The binder covers a surface of a flavodoxin-like domain-containing protein from Aliidiomarina that runs from a loop of small polar residues along a helix bearing an exposed phenylalanine and several acidic side chains, with neighbouring loops at its edges.

Target sequence: MVIDILVGTTSGNTEFLADMLHEELKQRGHSVRFHDNPQLNDLPTNDGFWLICVATHGAGEVADSMLDLNDQLQQQQPSLKGVQGAILSVGDSSYDTFCQAGKDIEHVVVGLGVHLISPRFDIDMMTSSDPEQSAVNWLQSWASKLGS

Starting minibinder, 63 residues: SEELKEKIRKEVEKNQPRHRKFRELKDDPELFEAFTGGKYTKEEIREQFKEFMKYVRKYLGEY

A model of the two together, with the target as the first chain:
């Protein structure tokens, strides 16, 4: 299956987590494209799978590397019917805006027609002892639903 | 301190391209050997990035 990993990071933590998922999906035999600064024009919008890995930044904004995609989705309002996806959300529970970017991106893509094959997974970087293993375990919980 | 945060942010700017290069090379044994000089395994490099990312989280609160 062709999978597009879409990264929203400010300082590279979320990109590092996404690369762990990238390796797991490749080991499972999928064709994986890695987008460290995703652009809507580079993505399939009629089919395929979007693995969104996004951190919350500042007062609840989408992290820097996903600002373009977020703006493009809201401005262009493409139909994403036929796209499947999953969302890894990274945040810090000491902030009132914990994982707000993940919630906002979920609302946008589901509203455009994306079918999420698993509930959004929130990682609290304040309390997680092994966020990398948590992300991989989450992927493993639904990866069998992916087509070949 | 603000001086320490600024030093860490400059290291972040250096590490992001390094991580991209590692991600691109790690599945090509000849290029990986050339990139690392034979000094590190893939797991050792991942541990280095993992430890640096903990430091970034602690002092910058960024992900």

The binder's first helix faces target Glu15, Asp19, Glu23 and Asp36. Its third helix lies over target Gly12, Asn13 and Phe16, and its terminal Tyr63 reaches target Thr9, Thr14 and Asp92. Every structure and effect described here comes from a computational prediction of the interface, and none is measured.

## Step 1: position 50

The change p.Lys50His makes predicted binding much weaker than in the starting design. Binder Lys50 rests against target Phe16 and Glu132 and forms a salt bridge with Asp130. Histidine, shorter and mostly neutral, probably cannot do both, although the variant is not placed reliably enough to show its contacts.

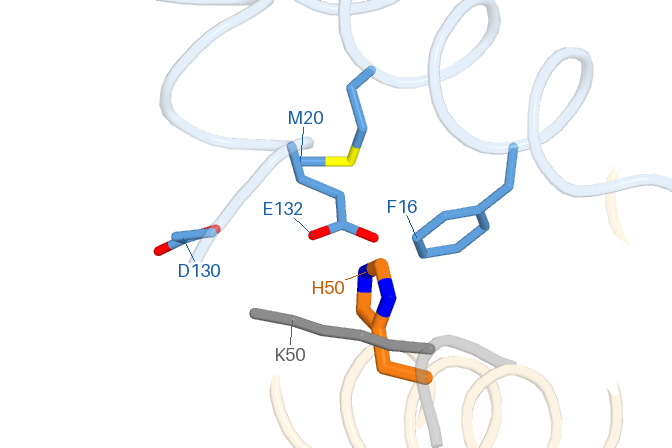
The change p.Lys50His, overlaid on the earlier pose, with the old side chain in gray, the new one in orange, and target Phe16, Met20, Asp130 and Glu132 in blue. Throughout, dashed lines are the polar contacts of just the one model drawn; some don't hold up in repeat predictions, and the text doesn't count them.

## Step 2: position 46

With p.Arg46Lys, predicted binding is far weaker. Binder Arg46 lies against target Glu23 and pairs with its charge. Lysine is also positive, so arginine's reach or broad guanidinium group may matter here; the variant's uncertain placement leaves this open.

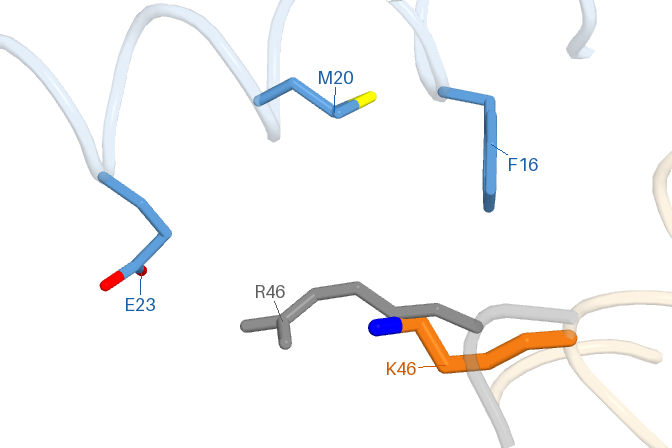
The change p.Arg46Lys beside target Phe16, Met20 and Glu23.

## Step 3: position 16

Predicted binding weakens after p.Gln16Phe. Binder Gln16 only grazes target Thr10, Ser11 and Gly12. No dependable arrangement emerges for the variant, but a rigid ring may be too bulky this close to the loop.

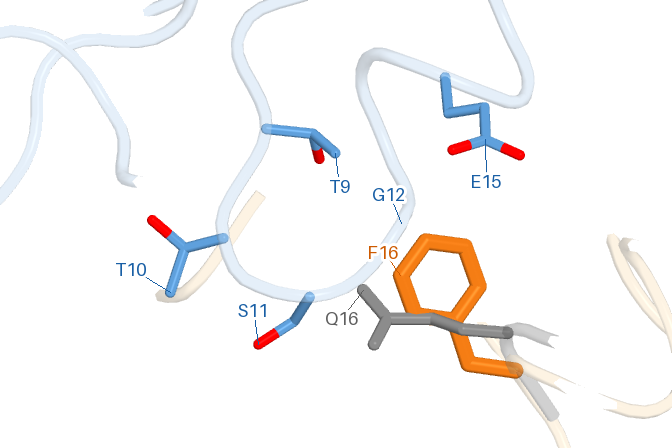
The change p.Gln16Phe near target Thr9 to Gly12 and Glu15.

## Step 4: positions 19 and 50

Together, p.His19Tyr and p.Lys50Asn give much weaker predicted binding. Binder His19 touches target Glu15, Phe16 and Asp19, where tyrosine would need more room, while asparagine cannot reproduce the salt bridge from Lys50 to target Asp130. The new contacts are uncertain, and either change or both could be responsible.

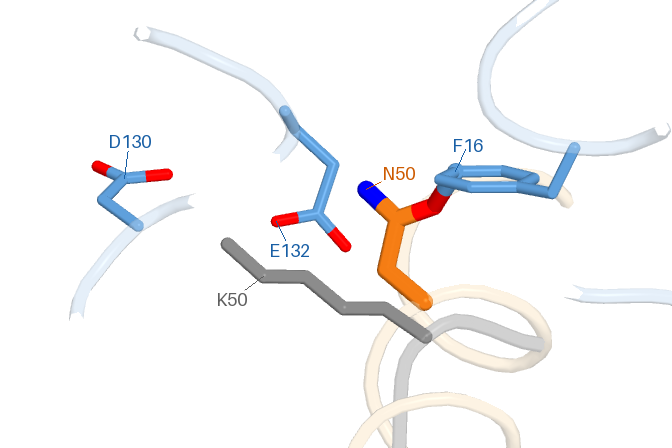
The change p.Lys50Asn with target Phe16, Asp130 and Glu132.

## Step 5: position 27

Introducing p.Asp27Leu weakens predicted binding sharply. Asp27, in the loop after the binder's first helix, forms a salt bridge with target Lys26. Leucine has no charge to offer, which may explain why the complex is no longer modelled with confidence.

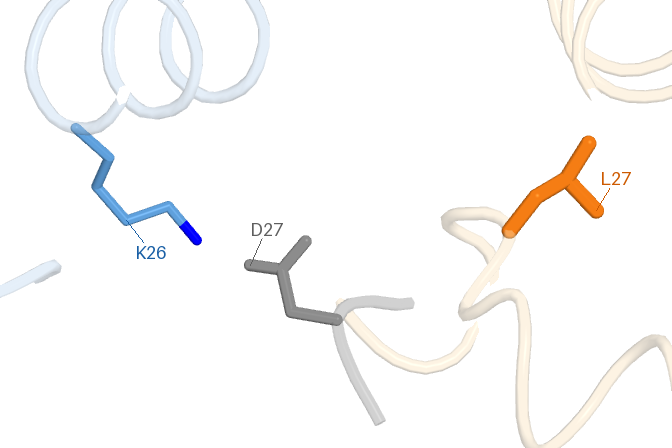
The change p.Asp27Leu, overlaid on the earlier pose, opposite target Lys26.

## Step 6: position 23

Predicted binding is much weaker with p.Arg23Gly. Binder Arg23 bridges to target Glu15 and Asp36 and lies against Asp19 and Phe34. Glycine removes that whole side chain and may also loosen the first helix; the variant has no well-defined position on the target.

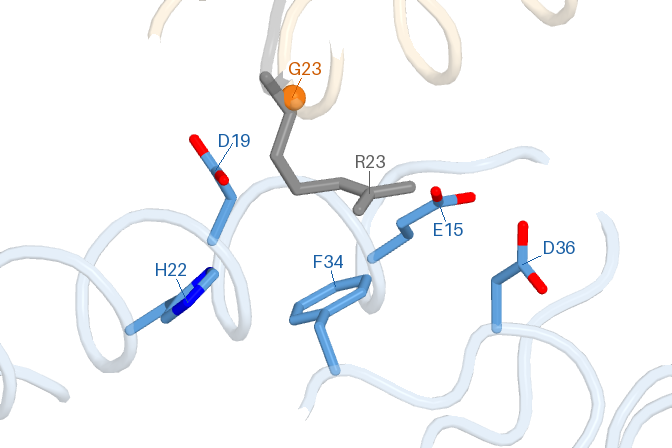
The change p.Arg23Gly among target Glu15, Asp19, His22, Phe34 and Asp36.

## Step 7: position 27

The change p.Asp27Ile leaves predicted binding far weaker, with the binder's placement in doubt. Like leucine, isoleucine cannot pair with target Lys26. The similar result for differently branched side chains points to the missing carboxylate, though aspartate may also help shape the binder's loop.

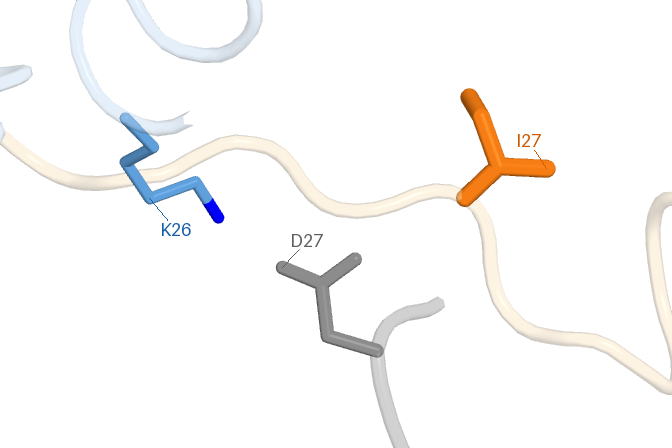
The change p.Asp27Ile, overlaid on the earlier pose, with target Lys26.

## Step 8: position 56

Weaker predicted binding follows p.Val56Ile. Val56, on the binder's third helix, makes only glancing contact with target Ser11 and Asn13. With no trustworthy arrangement for the variant, the contacts do not explain the cost of one extra carbon.

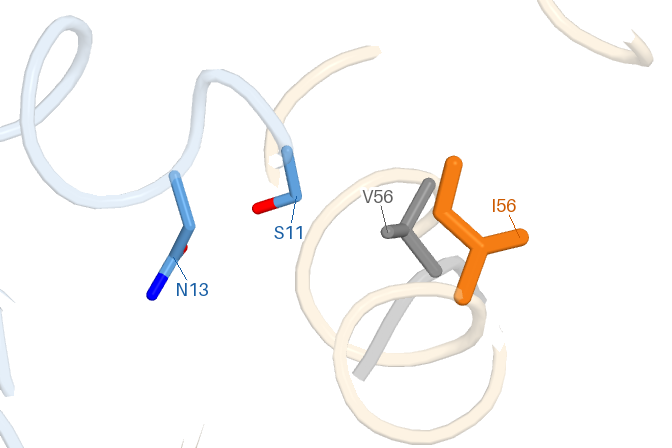
The change p.Val56Ile near target Ser11 and Asn13.

## Step 9: position 57

With p.Arg57Leu, predicted binding becomes much weaker. Binder Arg57 hydrogen-bonds to target Asn13 and rests against both it and Met125. Leucine's contacts cannot be assigned, but its shorter, nonpolar side chain cannot make that bond, a plausible source of the loss.

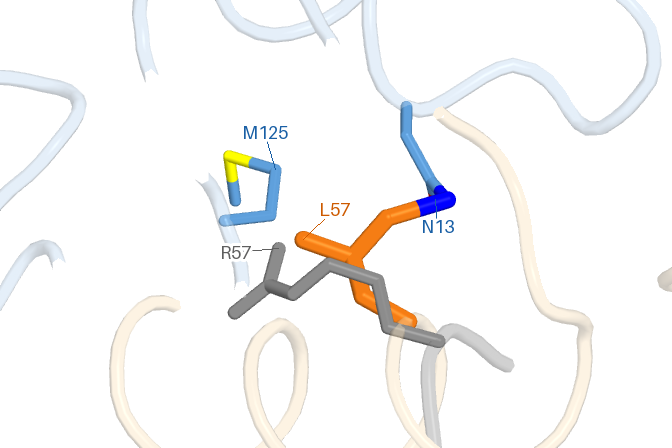
The change p.Arg57Leu beside target Asn13 and Met125.

## Step 10: position 20

The change p.Arg20Asn weakens predicted binding. Binder Arg20 extends from the first helix to a salt bridge with target Asp36. Asparagine is neutral and probably too short to substitute, though its position is unresolved. The starting design remains the running best.

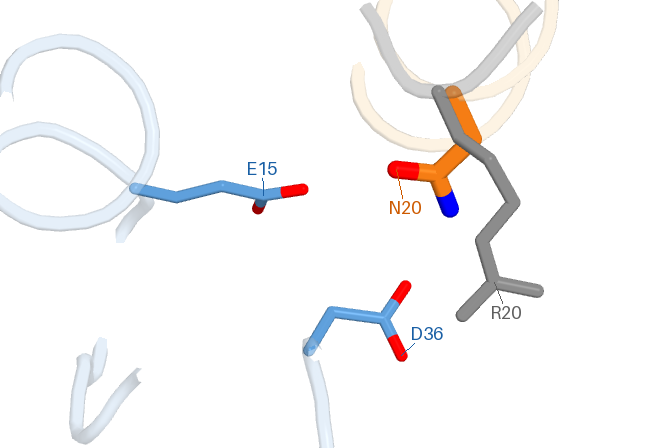
The change p.Arg20Asn with target Glu15 and Asp36.

## Step 11: position 53

Predicted binding is stronger with p.Met53Phe, which enters the running best. Binder Met53 covers target Gly12 and Asn13; phenylalanine covers both and also reaches Phe16. A flat ring plausibly suits the backbone exposed at glycine and the aromatic side chain beside it. The gain comes despite lost backbone hydrogen bonds to target Asn13 and some lost packing by binder His19 and Arg57.

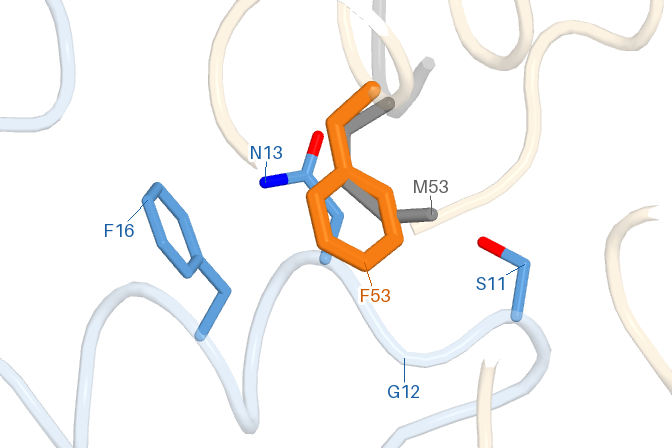
The change p.Met53Phe over target Ser11, Gly12, Asn13 and Phe16.

## Step 12: position 53

Relative to the new running best, p.Phe53Tyr gives weaker predicted binding. Tyrosine retains contact with target Gly12, Asn13 and Phe16 and adds Ser11, so wider contact alone is not enough. Its hydroxyl may be partly buried without a hydrogen-bond partner. Phe53 stays.

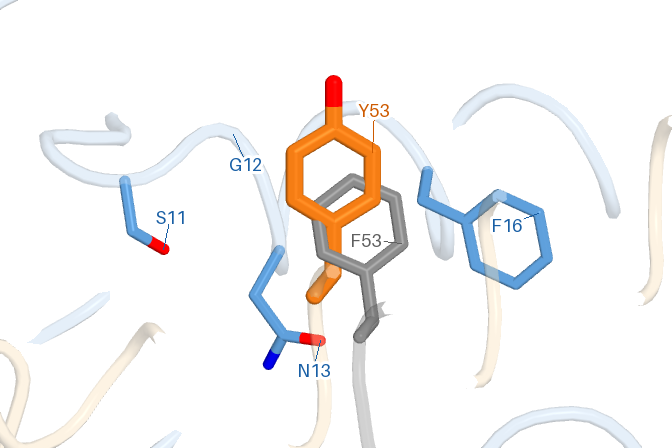
The change p.Phe53Tyr against target Ser11, Gly12, Asn13 and Phe16.

## Step 13: positions 26 and 53

Combining p.Lys26Arg with p.Phe53Trp strengthens predicted binding, and both are carried forward. Binder Arg26 keeps the lysine's salt bridges to target Asp19 and Glu23, although it lies near the like charge of target Lys26. Trp53 adds target Ser11 to the surface that phenylalanine covers.

The binder's first helix also adjusts: Gln16 settles against target Gly12, His19 trades target Glu15 for Asp19, and Arg20 meets Glu15. This step cannot apportion the gain between the two changes.

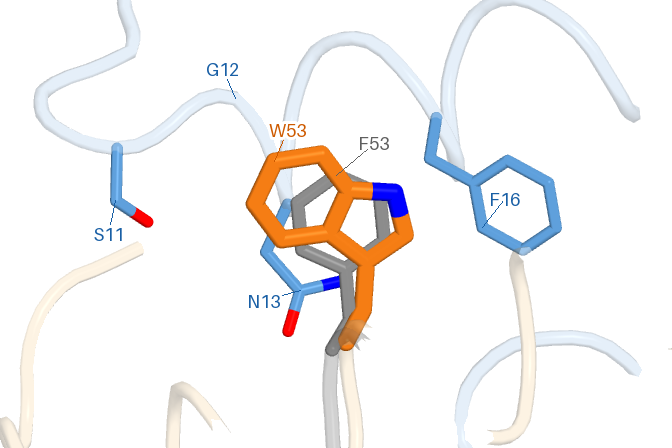
The change p.Phe53Trp with target Ser11, Gly12, Asn13 and Phe16.

## Step 14: position 16

The change p.Gln16Leu yields stronger predicted binding and joins the running best. Binder Gln16 by now rests on target Ser11 and Gly12, whereas leucine touches only Gly12. Elsewhere, binder Arg20 gains packing against target Asp36, and binder Arg46 loses its salt bridge to Glu23.

Leucine may cover the glycine without the cost of burying an amide or the bulk of a ring. Phenylalanine is tested here only in the starting design, however, so that comparison is indirect.

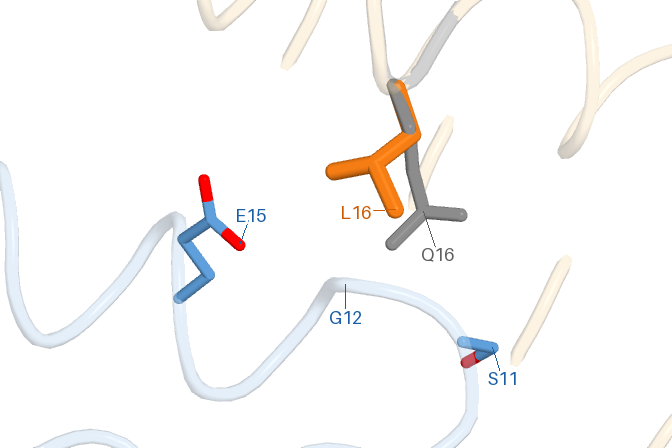
The change p.Gln16Leu beside target Ser11, Gly12 and Glu15.

## Step 15: position 53

Predicted binding grows stronger with p.Trp53Phe, and the reversion is kept. In the Leu16 design, Trp53 hydrogen-bonds to the backbone of target Ser11. Phenylalanine gives this up, still covers Gly12, Asn13 and Phe16, and bonds to Asn13 through its own backbone. Binder Arg57 and Tyr63 close in on target Asn13, while Glu62 and Tyr63 lose backbone bonds to Ser11 and Glu62 gains a side-chain one.

The smaller ring may let the binder's end sit better. The result also suggests that Arg26 drives the gain in step 13, although the intervening change at position 16 prevents a clean test.

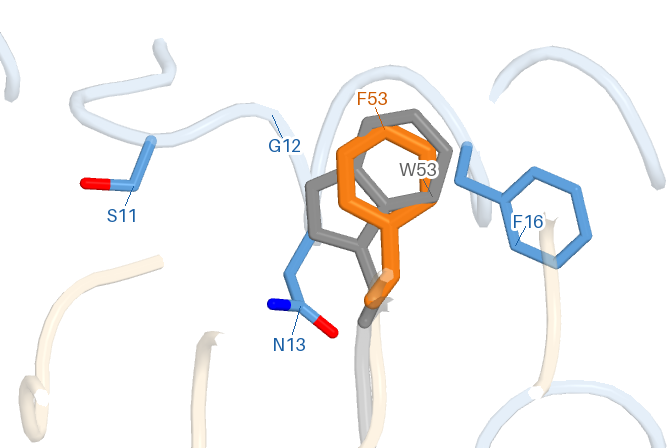
The change p.Trp53Phe over target Ser11, Gly12, Asn13 and Phe16.

## Step 16: position 20

After p.Arg20Met, predicted binding is much weaker. In the running best, binder Arg20 forms salt bridges with both target Glu15 and Asp36, whereas the variant cannot be positioned with confidence. Since long, nonpolar methionine and short, polar asparagine both fall short, positive charge is probably what this position needs.

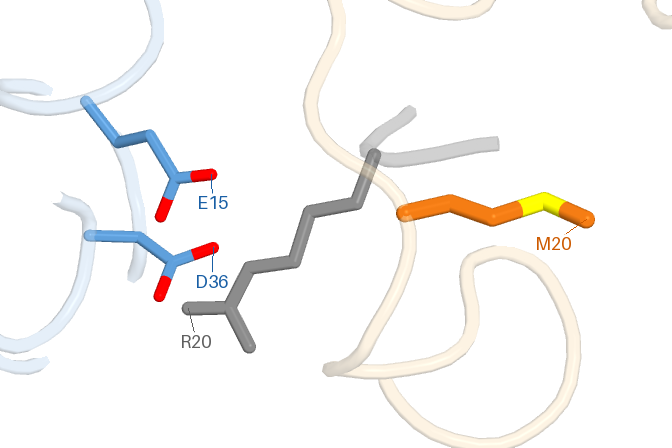
The change p.Arg20Met, overlaid on the earlier pose, with target Glu15 and Asp36.

## What the predictions favor

The best design overall comes from step 15. It carries p.Gln16Leu, p.Lys26Arg and p.Met53Phe, has a confidently modelled interface, and shows much stronger predicted binding than the start.

Final sequence: SEELKEKIRKEVEKNLPRHRKFRELRDDPELFEAFTGGKYTKEEIREQFKEFFKYVRKYLGEY

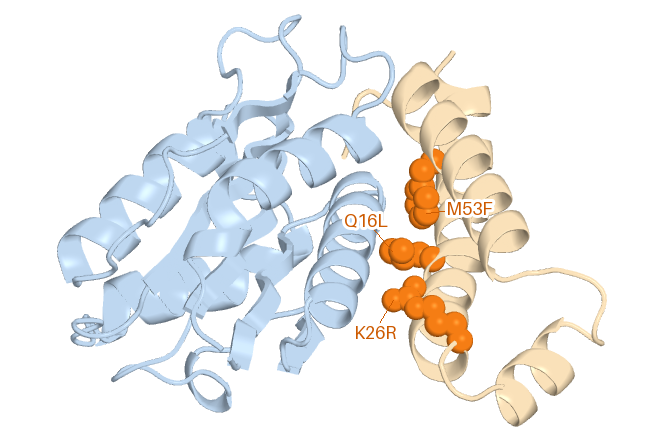
The whole final complex, with the target in pale blue, the binder in pale orange and the side chains that differ from the start as orange spheres.

The predictions favor long, positive side chains facing the target's acidic patch: binder Arg20 and Arg23 against Glu15 and Asp36, and binder Arg26 against Asp19 and Glu23. Next to these, binder Asp27 complements target Lys26. On the third helix, they favor keeping Lys50 for target Asp130 and Arg57 for target Asn13 and Glu132. Arginine is preferred to lysine at binder position 46, though it ends up against target Phe16 and Met20 without its original salt bridge.

Around target Gly12 and Phe16, the preference is for nonpolar side chains of fitting size, with leucine at binder position 16 and phenylalanine at 53. Binder Phe49, Glu62 and Tyr63 also contribute modelled contacts, but are untested. The predictions argue against neutralizing or shortening the charged contacts, and against extra bulk beside the target's Ser11 to Asn13 stretch, such as phenylalanine at 16, isoleucine at 56, or a ring larger than phenylalanine's at 53.